Biochemist: The target is Immunity protein 35 from Burkholderiaceae: MKVRELLHALRDVDADSTVLFLAEHADADDADEVCEVYLAPRPWTYESGDYGARGYQSWYPYRPEQRGSAYASVRYETRRVVVLSTGPTNLRFVRPEDMLSDFGPEAR

The starting nanobody, numbered sequentially along its chain: QVQLVESGGGLVQAGGSLRLSCAVSGRTDSIASIGWFRQAPGKEREFVATINWRDGSTLYADSVKGRFTISRDTAKNMVFLQMNSLKIEDTALYYCAVLHILSDEAKRNPEYYAYWGQGTQVTVSS

Computed backbone of the complex, before any changes:
């Protein structure tokens, strides 16, 4: 989902509504409140491919890792992201210099 | 990708005023807030004030509320700290810093701030 699509979907909602996150396959009583919005200063890696017979997708703030033989048709893209979280995450400990080292001088 | 340069520090008598400036350069589209922090010798870095980069809302430490005013000029990518009624206890190295997180917890906590300036010294004499 792009930020533009989310803004369009939310255009007429009550601005005082609570924002909840419900994970895939979670029960209805497992929702958590979104309390942080991370405006990522660097691009993330978007990885997609096949693992065995199943398609997969992965997002991470670092350079692509080399994948083993169980992986097929692996594709990588760099994407700008906004991250919604339900609490403190380890992203708050990632420094800009550490992200730069993962993507070289331009870490984009 | 964001660079911060503080200026406007100096020596001032108690009860006096100073205006600090923070020049923000580089990529500003990921900035959530700009904050001012200070550190006296032998003490921990202390939150002073923060301004939401997008809506201009402000937050102050109790020790400076009513005396200090944070403001911004988005056209010039500048943030200012107007410091009035200065006390000896305000003597510190003042830093501006960038926050990429929209969170009430993060605004006051220096550990969440990603980019920091080199600081500008404020010395208040009796």
């Amino acid at each position: 989902m792009k930020v533009r699509e989310l803004l369009h979907a939310l255009r007429d909602v009550d601005a005082d509504s609570t924002v909840l996150f419900l994970a895939e396959h979670a029960d209805a009583d497992d929702a958590d409140e979104v309390c942080e919005v991370y405006l990522a200063p660097r691009p993330w890696t978007y990885e997609s491919g096949d693992y065995g017979a199943r398609g997969y997708q992965s997002w991470y703030p670092y350079r692509p890792e080399q994948r083993g033989s169980a992986y097929a048709s692996v594709r990588y893209e760099t994407r700008r992201v906004v991250v919604l979280s339900t609490g403190p995450t380890n992203l708050r400990f990632v420094r800009p210099e550490d992200m730069l080292s993962d993507f070289g001088p331009e870490a984009r | 990708q964001v660079q911060l340069v503080e200026s406007g520090g100096g020596l001032v008598q108690a009860g006096g005023s100073l205006r600090l400036s923070c020049a923000v350069s580089g990529r500003t589209d990921s900035i959530a807030s700009i904050g001012w922090f200070r550190q006296a010798p032998g003490k921990e870095r202390e939150f002073v004030a923060t301004i939401n980069w997008r809506d201009g809302s402000t937050l102050y430490a109790d020790s400076v509320k009513g005396r200090f005013t944070i403001s911004r000029d988005t056209a010039k990518n500048m943030v200012f700290l107007q410091m009035n009624s200065l006390k000896i206890e305000d003597t510190a190295l003042y830093y501006c810093a960038v926050l990429h997180i929209l969170s009430d917890e993060a605004k006051r906590n220096p550990e969440y701030y990603a980019y920091w300036g080199q600081g500008t010294q404020v010395t208040v004499s009796s």

Structural biologist: All structures and binding changes here come from a model's predictions for each variant, not from measurements.

Biochemist: Is binding worse or better with S30->R, in the binder's CDR1?

Structural biologist: Worse, by prediction. S30 rests against target L39, while the arginine design has no reliable placement. Its long, positive side chain may sit poorly near target R42 and R80. S30 stays.

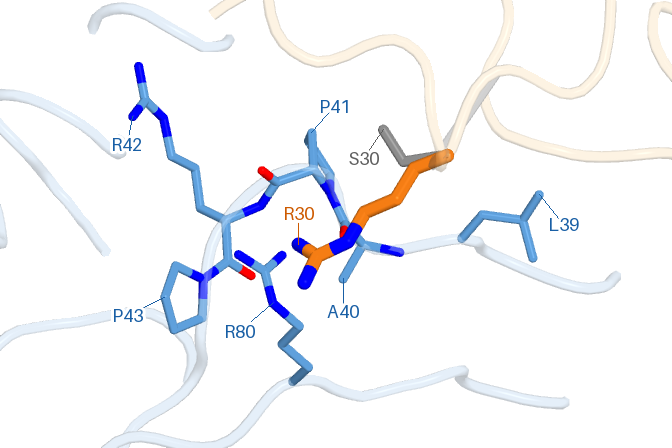
S30->R overlaid on the earlier pose near target L39, R42 and R80, with the old side chain gray, the new one orange and target residues blue. These views use one predicted model apiece and draw its polar contacts as dashes; only those that persist from model to model count as bonds in the text.

Biochemist: Would I101->F, in CDR3, hurt how this binder sticks?

Structural biologist: No, it's predicted to help. Isoleucine contacts target E36 and Y38; phenylalanine keeps both and reaches L91 and R92, so the larger ring probably fills that surface better. Binder Q1 also gains a hydrogen bond to target R42, and binder E105 no longer sits close to the like-charged target E36. This becomes the running best.

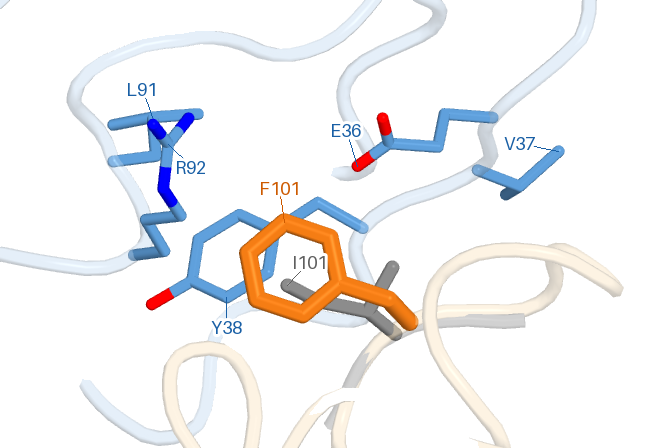
I101->F with target E36, Y38, L91 and R92.

Biochemist: Would R54->L, in CDR2, disrupt binding?

Structural biologist: No, predicted binding looks undisturbed. Arginine only grazes target L39, and leucine makes no consistent contact, so this position seems to contribute little. The running best keeps R54.

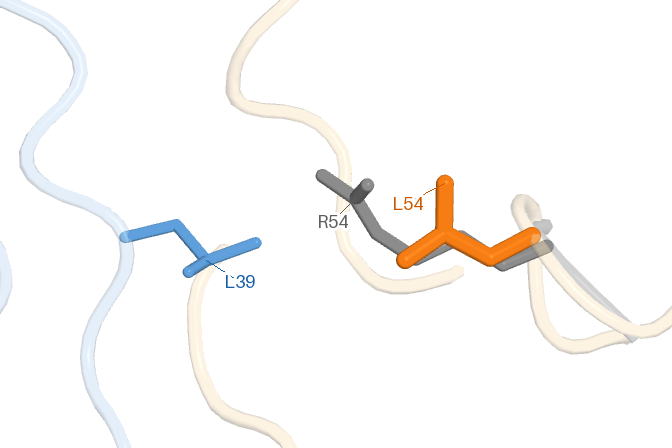
R54->L with target L39.

Biochemist: Is binding worse or better with L102->I, in CDR3?

Structural biologist: Better, the model says. Both residues touch target V37 and hydrogen-bond with it, backbone to backbone. Isoleucine also reaches target L39. It branches nearer the backbone, which may suit this strand-like pairing and its hydrophobic neighbors. I102 joins F101 in the running best.

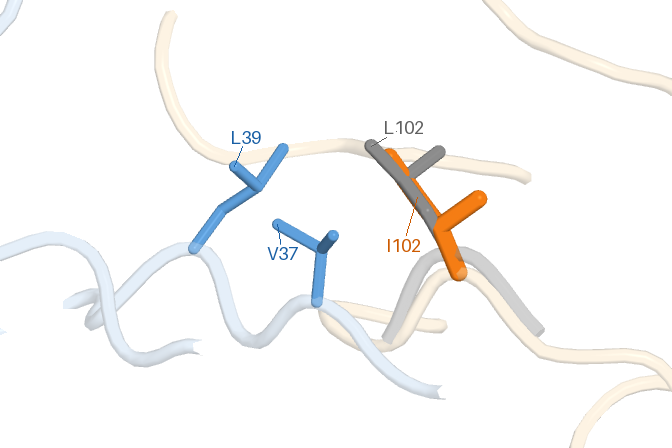
L102->I with target V37 and L39.

Biochemist: Would Y112->E, further along CDR3, hurt binding?

Structural biologist: Yes, it's predicted to hurt badly. Tyrosine lies against target R92, and with glutamate the model can't settle on a binding position. A negative charge might seem a good partner for arginine, but a broad ring probably supports that side chain better, and target E36 could repel the acid. Y112 stays.

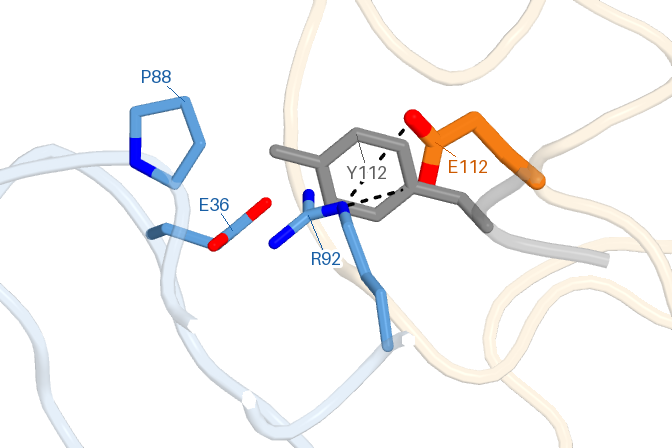
Y112->E with target E36, P88 and R92.

Biochemist: Would I31->Y, in CDR1, disrupt binding?

Structural biologist: Yes, predicted binding weakens. Either residue merely brushes target L39. Binder I102 and S103 gain backbone hydrogen bonds to target E36, while S103 loses its packing there. The contacts don't clearly explain the decline, and I31 stays.

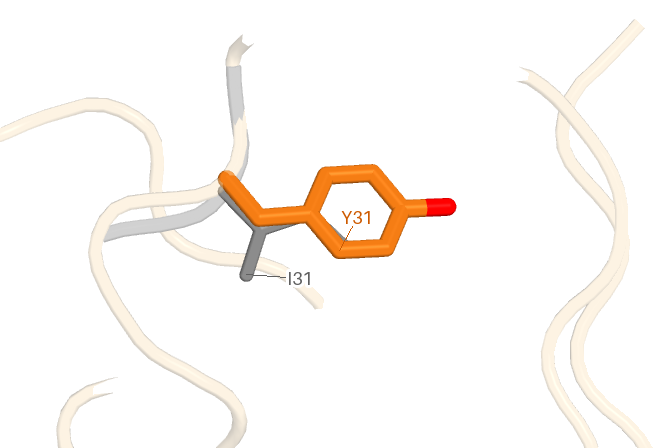
I31->Y, with no target residue close enough to be drawn.

Biochemist: Is binding worse or better with E105->Y, in CDR3?

Structural biologist: The prediction is better. Glutamate hardly reaches target P88, whereas tyrosine nestles against C35, E36 and P88 and hydrogen-bonds to E36. Swapping an acid for a ring with a hydrogen-bond donor plausibly suits a patch that is partly nonpolar and partly acidic. The running best takes Y105.

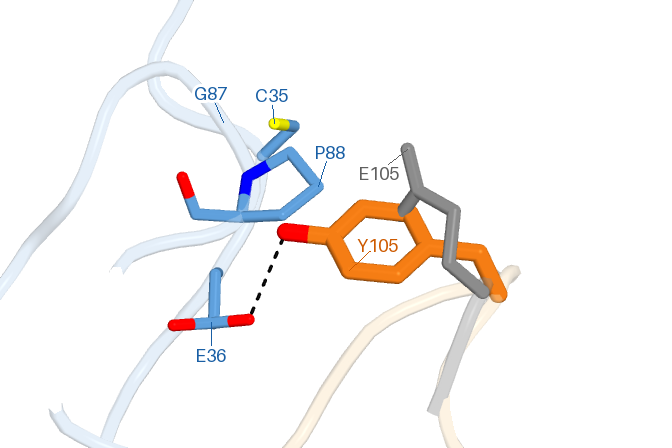
E105->Y with target C35, E36 and P88.

Biochemist: Would S103->H, in the same loop, hurt binding?

Structural biologist: Yes, a large loss is predicted. Serine touches target E36, and histidine adds C35. But binder Y105 loses its own contact with C35, and binder S30 loses one with target P41, although binder Q1 gains a backbone hydrogen bond to target D102. The bulkier residue may crowd its neighbors. S103 stays.

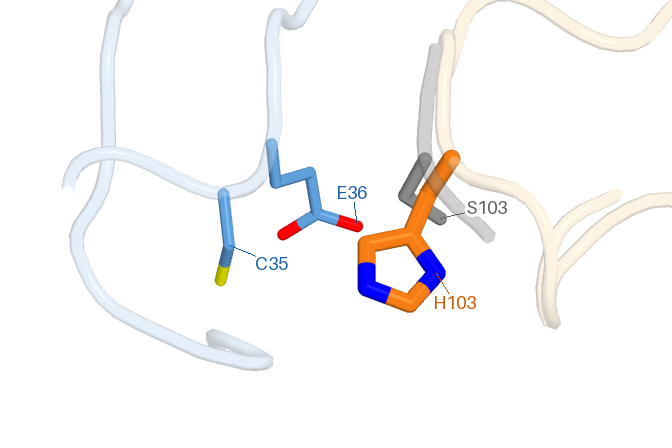
S103->H with target C35 and E36.

Biochemist: Would Y105->F disrupt binding?

Structural biologist: Yes, it's expected to weaken it. Phenylalanine still meets target C35 and P88 but loses both the packing and the hydrogen bond with E36. Only the hydroxyl is removed, which suggests that group matters. Y105 stays.

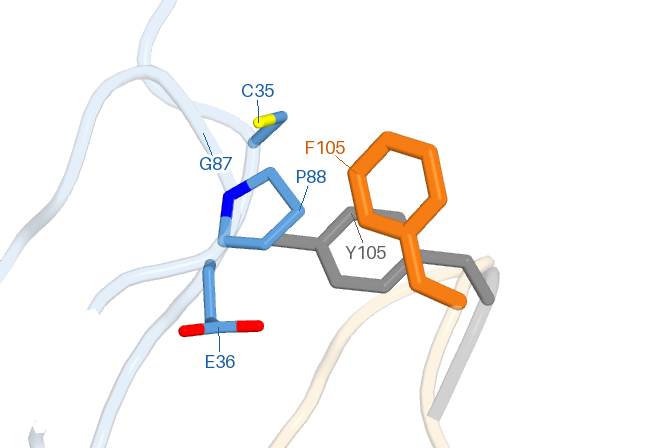
Y105->F with target C35, E36 and P88.

Biochemist: Is binding worse or better with the reversion I102->L?

Structural biologist: Worse, as modelled. The backbone pairing and side-chain contact with target V37 survive, but the contact with L39 goes, mirroring the earlier gain. The running best keeps I102.

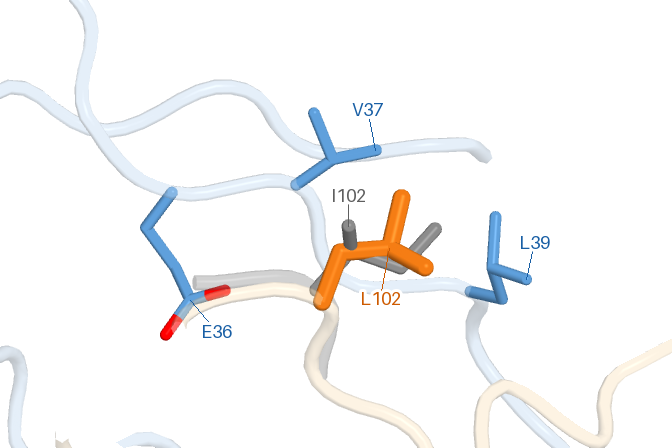
I102->L with target E36, V37 and L39.

Biochemist: Would Y105->R hurt how it sticks?

Structural biologist: Yes, the model expects it to. Arginine still touches target E36 and P88 and forms a salt bridge with E36, but gives up C35. Binder S103 and Y112 gain hydrogen bonds to E36, while binder F101 loses contact with it and binder S30 comes off target P41. The added polar bonds apparently don't repay the lost packing, so Y105 stays.

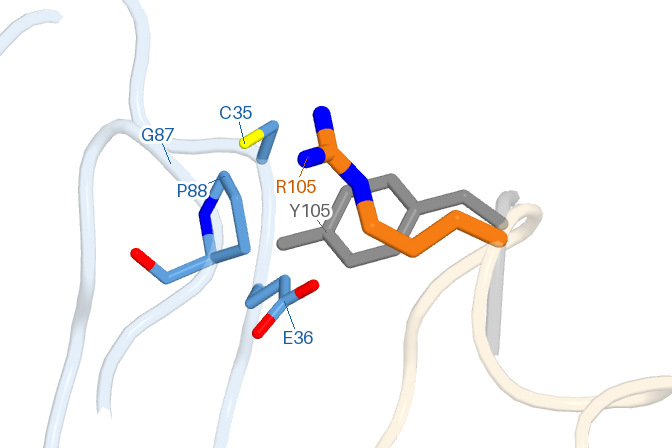
Y105->R with target C35, E36 and P88.

Biochemist: Would Y115->K, at the end of CDR3, disrupt binding?

Structural biologist: No, predicted binding is about the same. Tyrosine leans on target P96; lysine loses that and brings its positive charge near target R42. Both changes look unfavorable, so the contacts don't explain the tolerance. The running best keeps Y115.

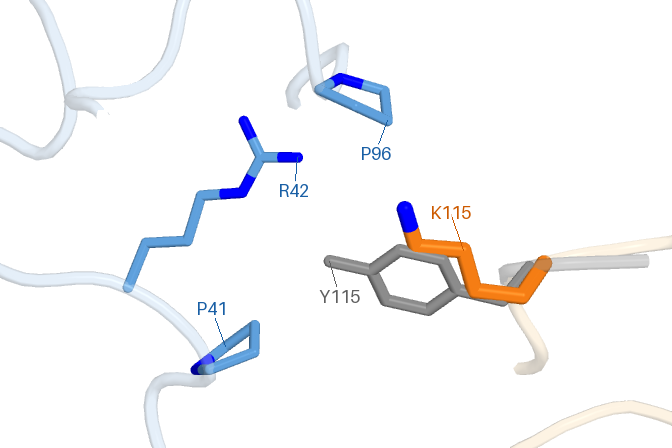
Y115->K with target P41, R42 and P96.

Biochemist: Is binding worse or better with A114->L, next door?

Structural biologist: Better, according to the prediction. Alanine touches only target P96, while leucine spans P41, P96 and M99. Binder S30 loses its contact with P41, but covering more of this nonpolar patch likely outweighs that. L114 enters the running best.

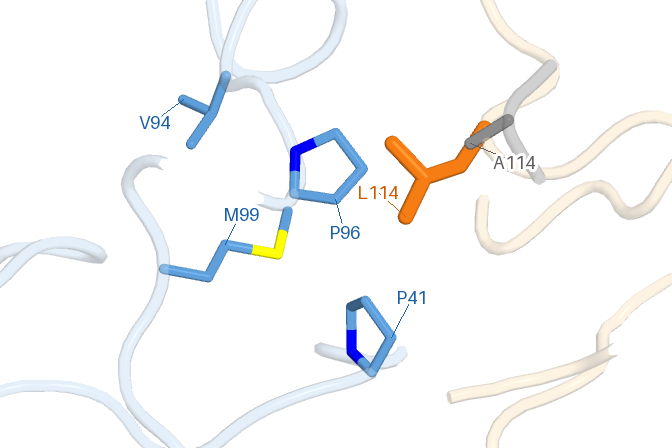
A114->L with target P41, P96 and M99.

Biochemist: With L114 in place, would I102->L hurt binding?

Structural biologist: Yes, it's again predicted to hurt. Leucine keeps its hold on target V37 but misses L39, and binder Y105 slips off target C35. Binder L102 and S103 gain hydrogen bonds to target E36, which seemingly fail to compensate. I102 stays.

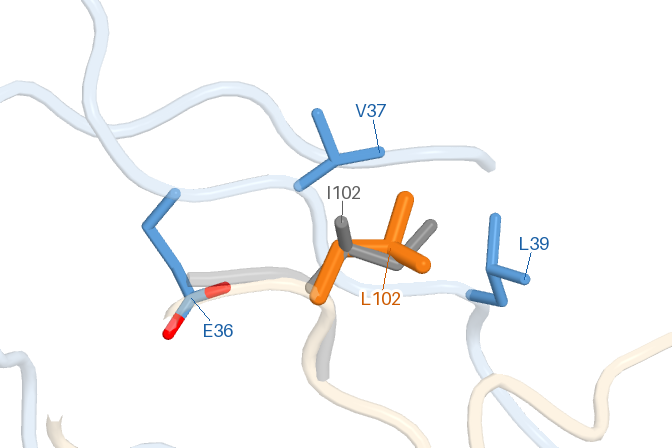
I102->L with target E36, V37 and L39.

Biochemist: Would S103->L disrupt binding?

Structural biologist: Yes, modelled binding suffers. Leucine touches target E36 just as serine does, so the contacts offer no clear cause. Taken with histidine, it suggests this position prefers a small side chain. S103 stays.

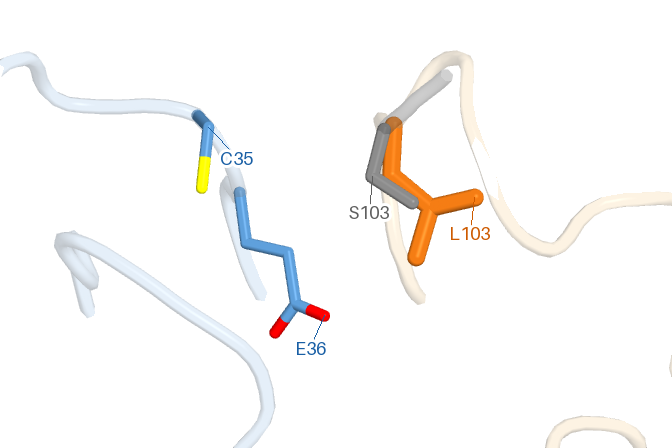
S103->L with target C35 and E36.

Biochemist: Is binding worse or better with Y105->H?

Structural biologist: Worse, by prediction. Histidine only skims target P88, losing C35, E36 and the hydrogen bond. Its smaller ring probably can't span the patch as tyrosine does. Y105 stays.

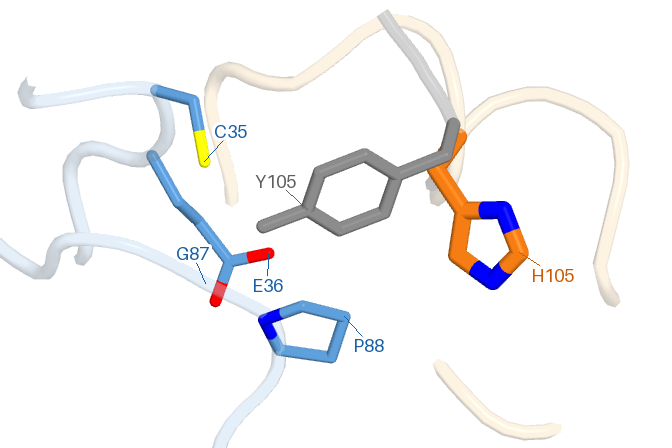
Y105->H with target C35, E36 and P88.

Biochemist: Which design is best overall?

Structural biologist: The one carrying I101->F, L102->I, E105->Y and A114->L. It's predicted to bind far better than the start, though its modelled interface is only moderately confident.

Its sequence: QVQLVESGGGLVQAGGSLRLSCAVSGRTDSIASIGWFRQAPGKEREFVATINWRDGSTLYADSVKGRFTISRDTAKNMVFLQMNSLKIEDTALYYCAVLHFISDYAKRNPEYYLYWGQGTQVTVSS

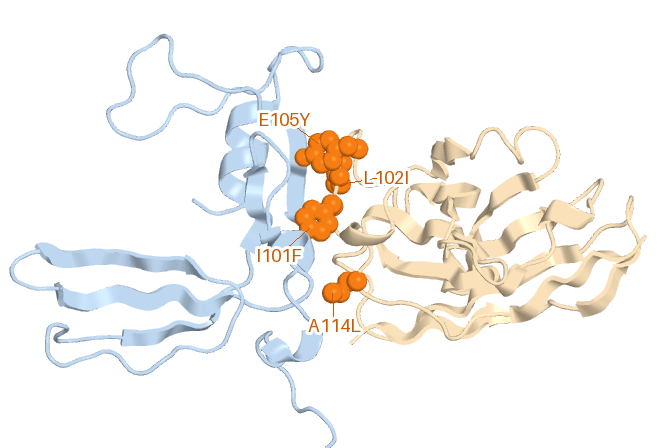
The final complex, with the target pale blue, the binder pale orange and side chains that differ from the start as orange spheres.

Biochemist: So what does this target want from a binder?

Structural biologist: The predictions favor a CDR3 lying along the target's strand from C35 to L39, with binder H100 and I102 pairing backbones with target L39 and V37. On the binder, they favor an aromatic ring at 101 reaching target L91 and R92, isoleucine over leucine at 102, and a small serine at 103. Position 105 does best with tyrosine, whose ring covers target C35 and P88 and whose hydroxyl can bond to E36. Binder Y112 belongs against target R92, and a hydrophobic leucine at 114 against target P41, P96 and M99.

Around that core, the final model has salt bridges from binder R27, D29 and E111 to target D102, R80 and R92 respectively, though no mutation tests them. Binder positions 54 and 115 each tolerate the substitution tried.

The predictions argue against arginine at binder position 30, tyrosine at 31, bulk at 103 and glutamate at 112. They also discourage trading close packing for extra polar bonds to target E36, since the designs that make that trade all fare worse.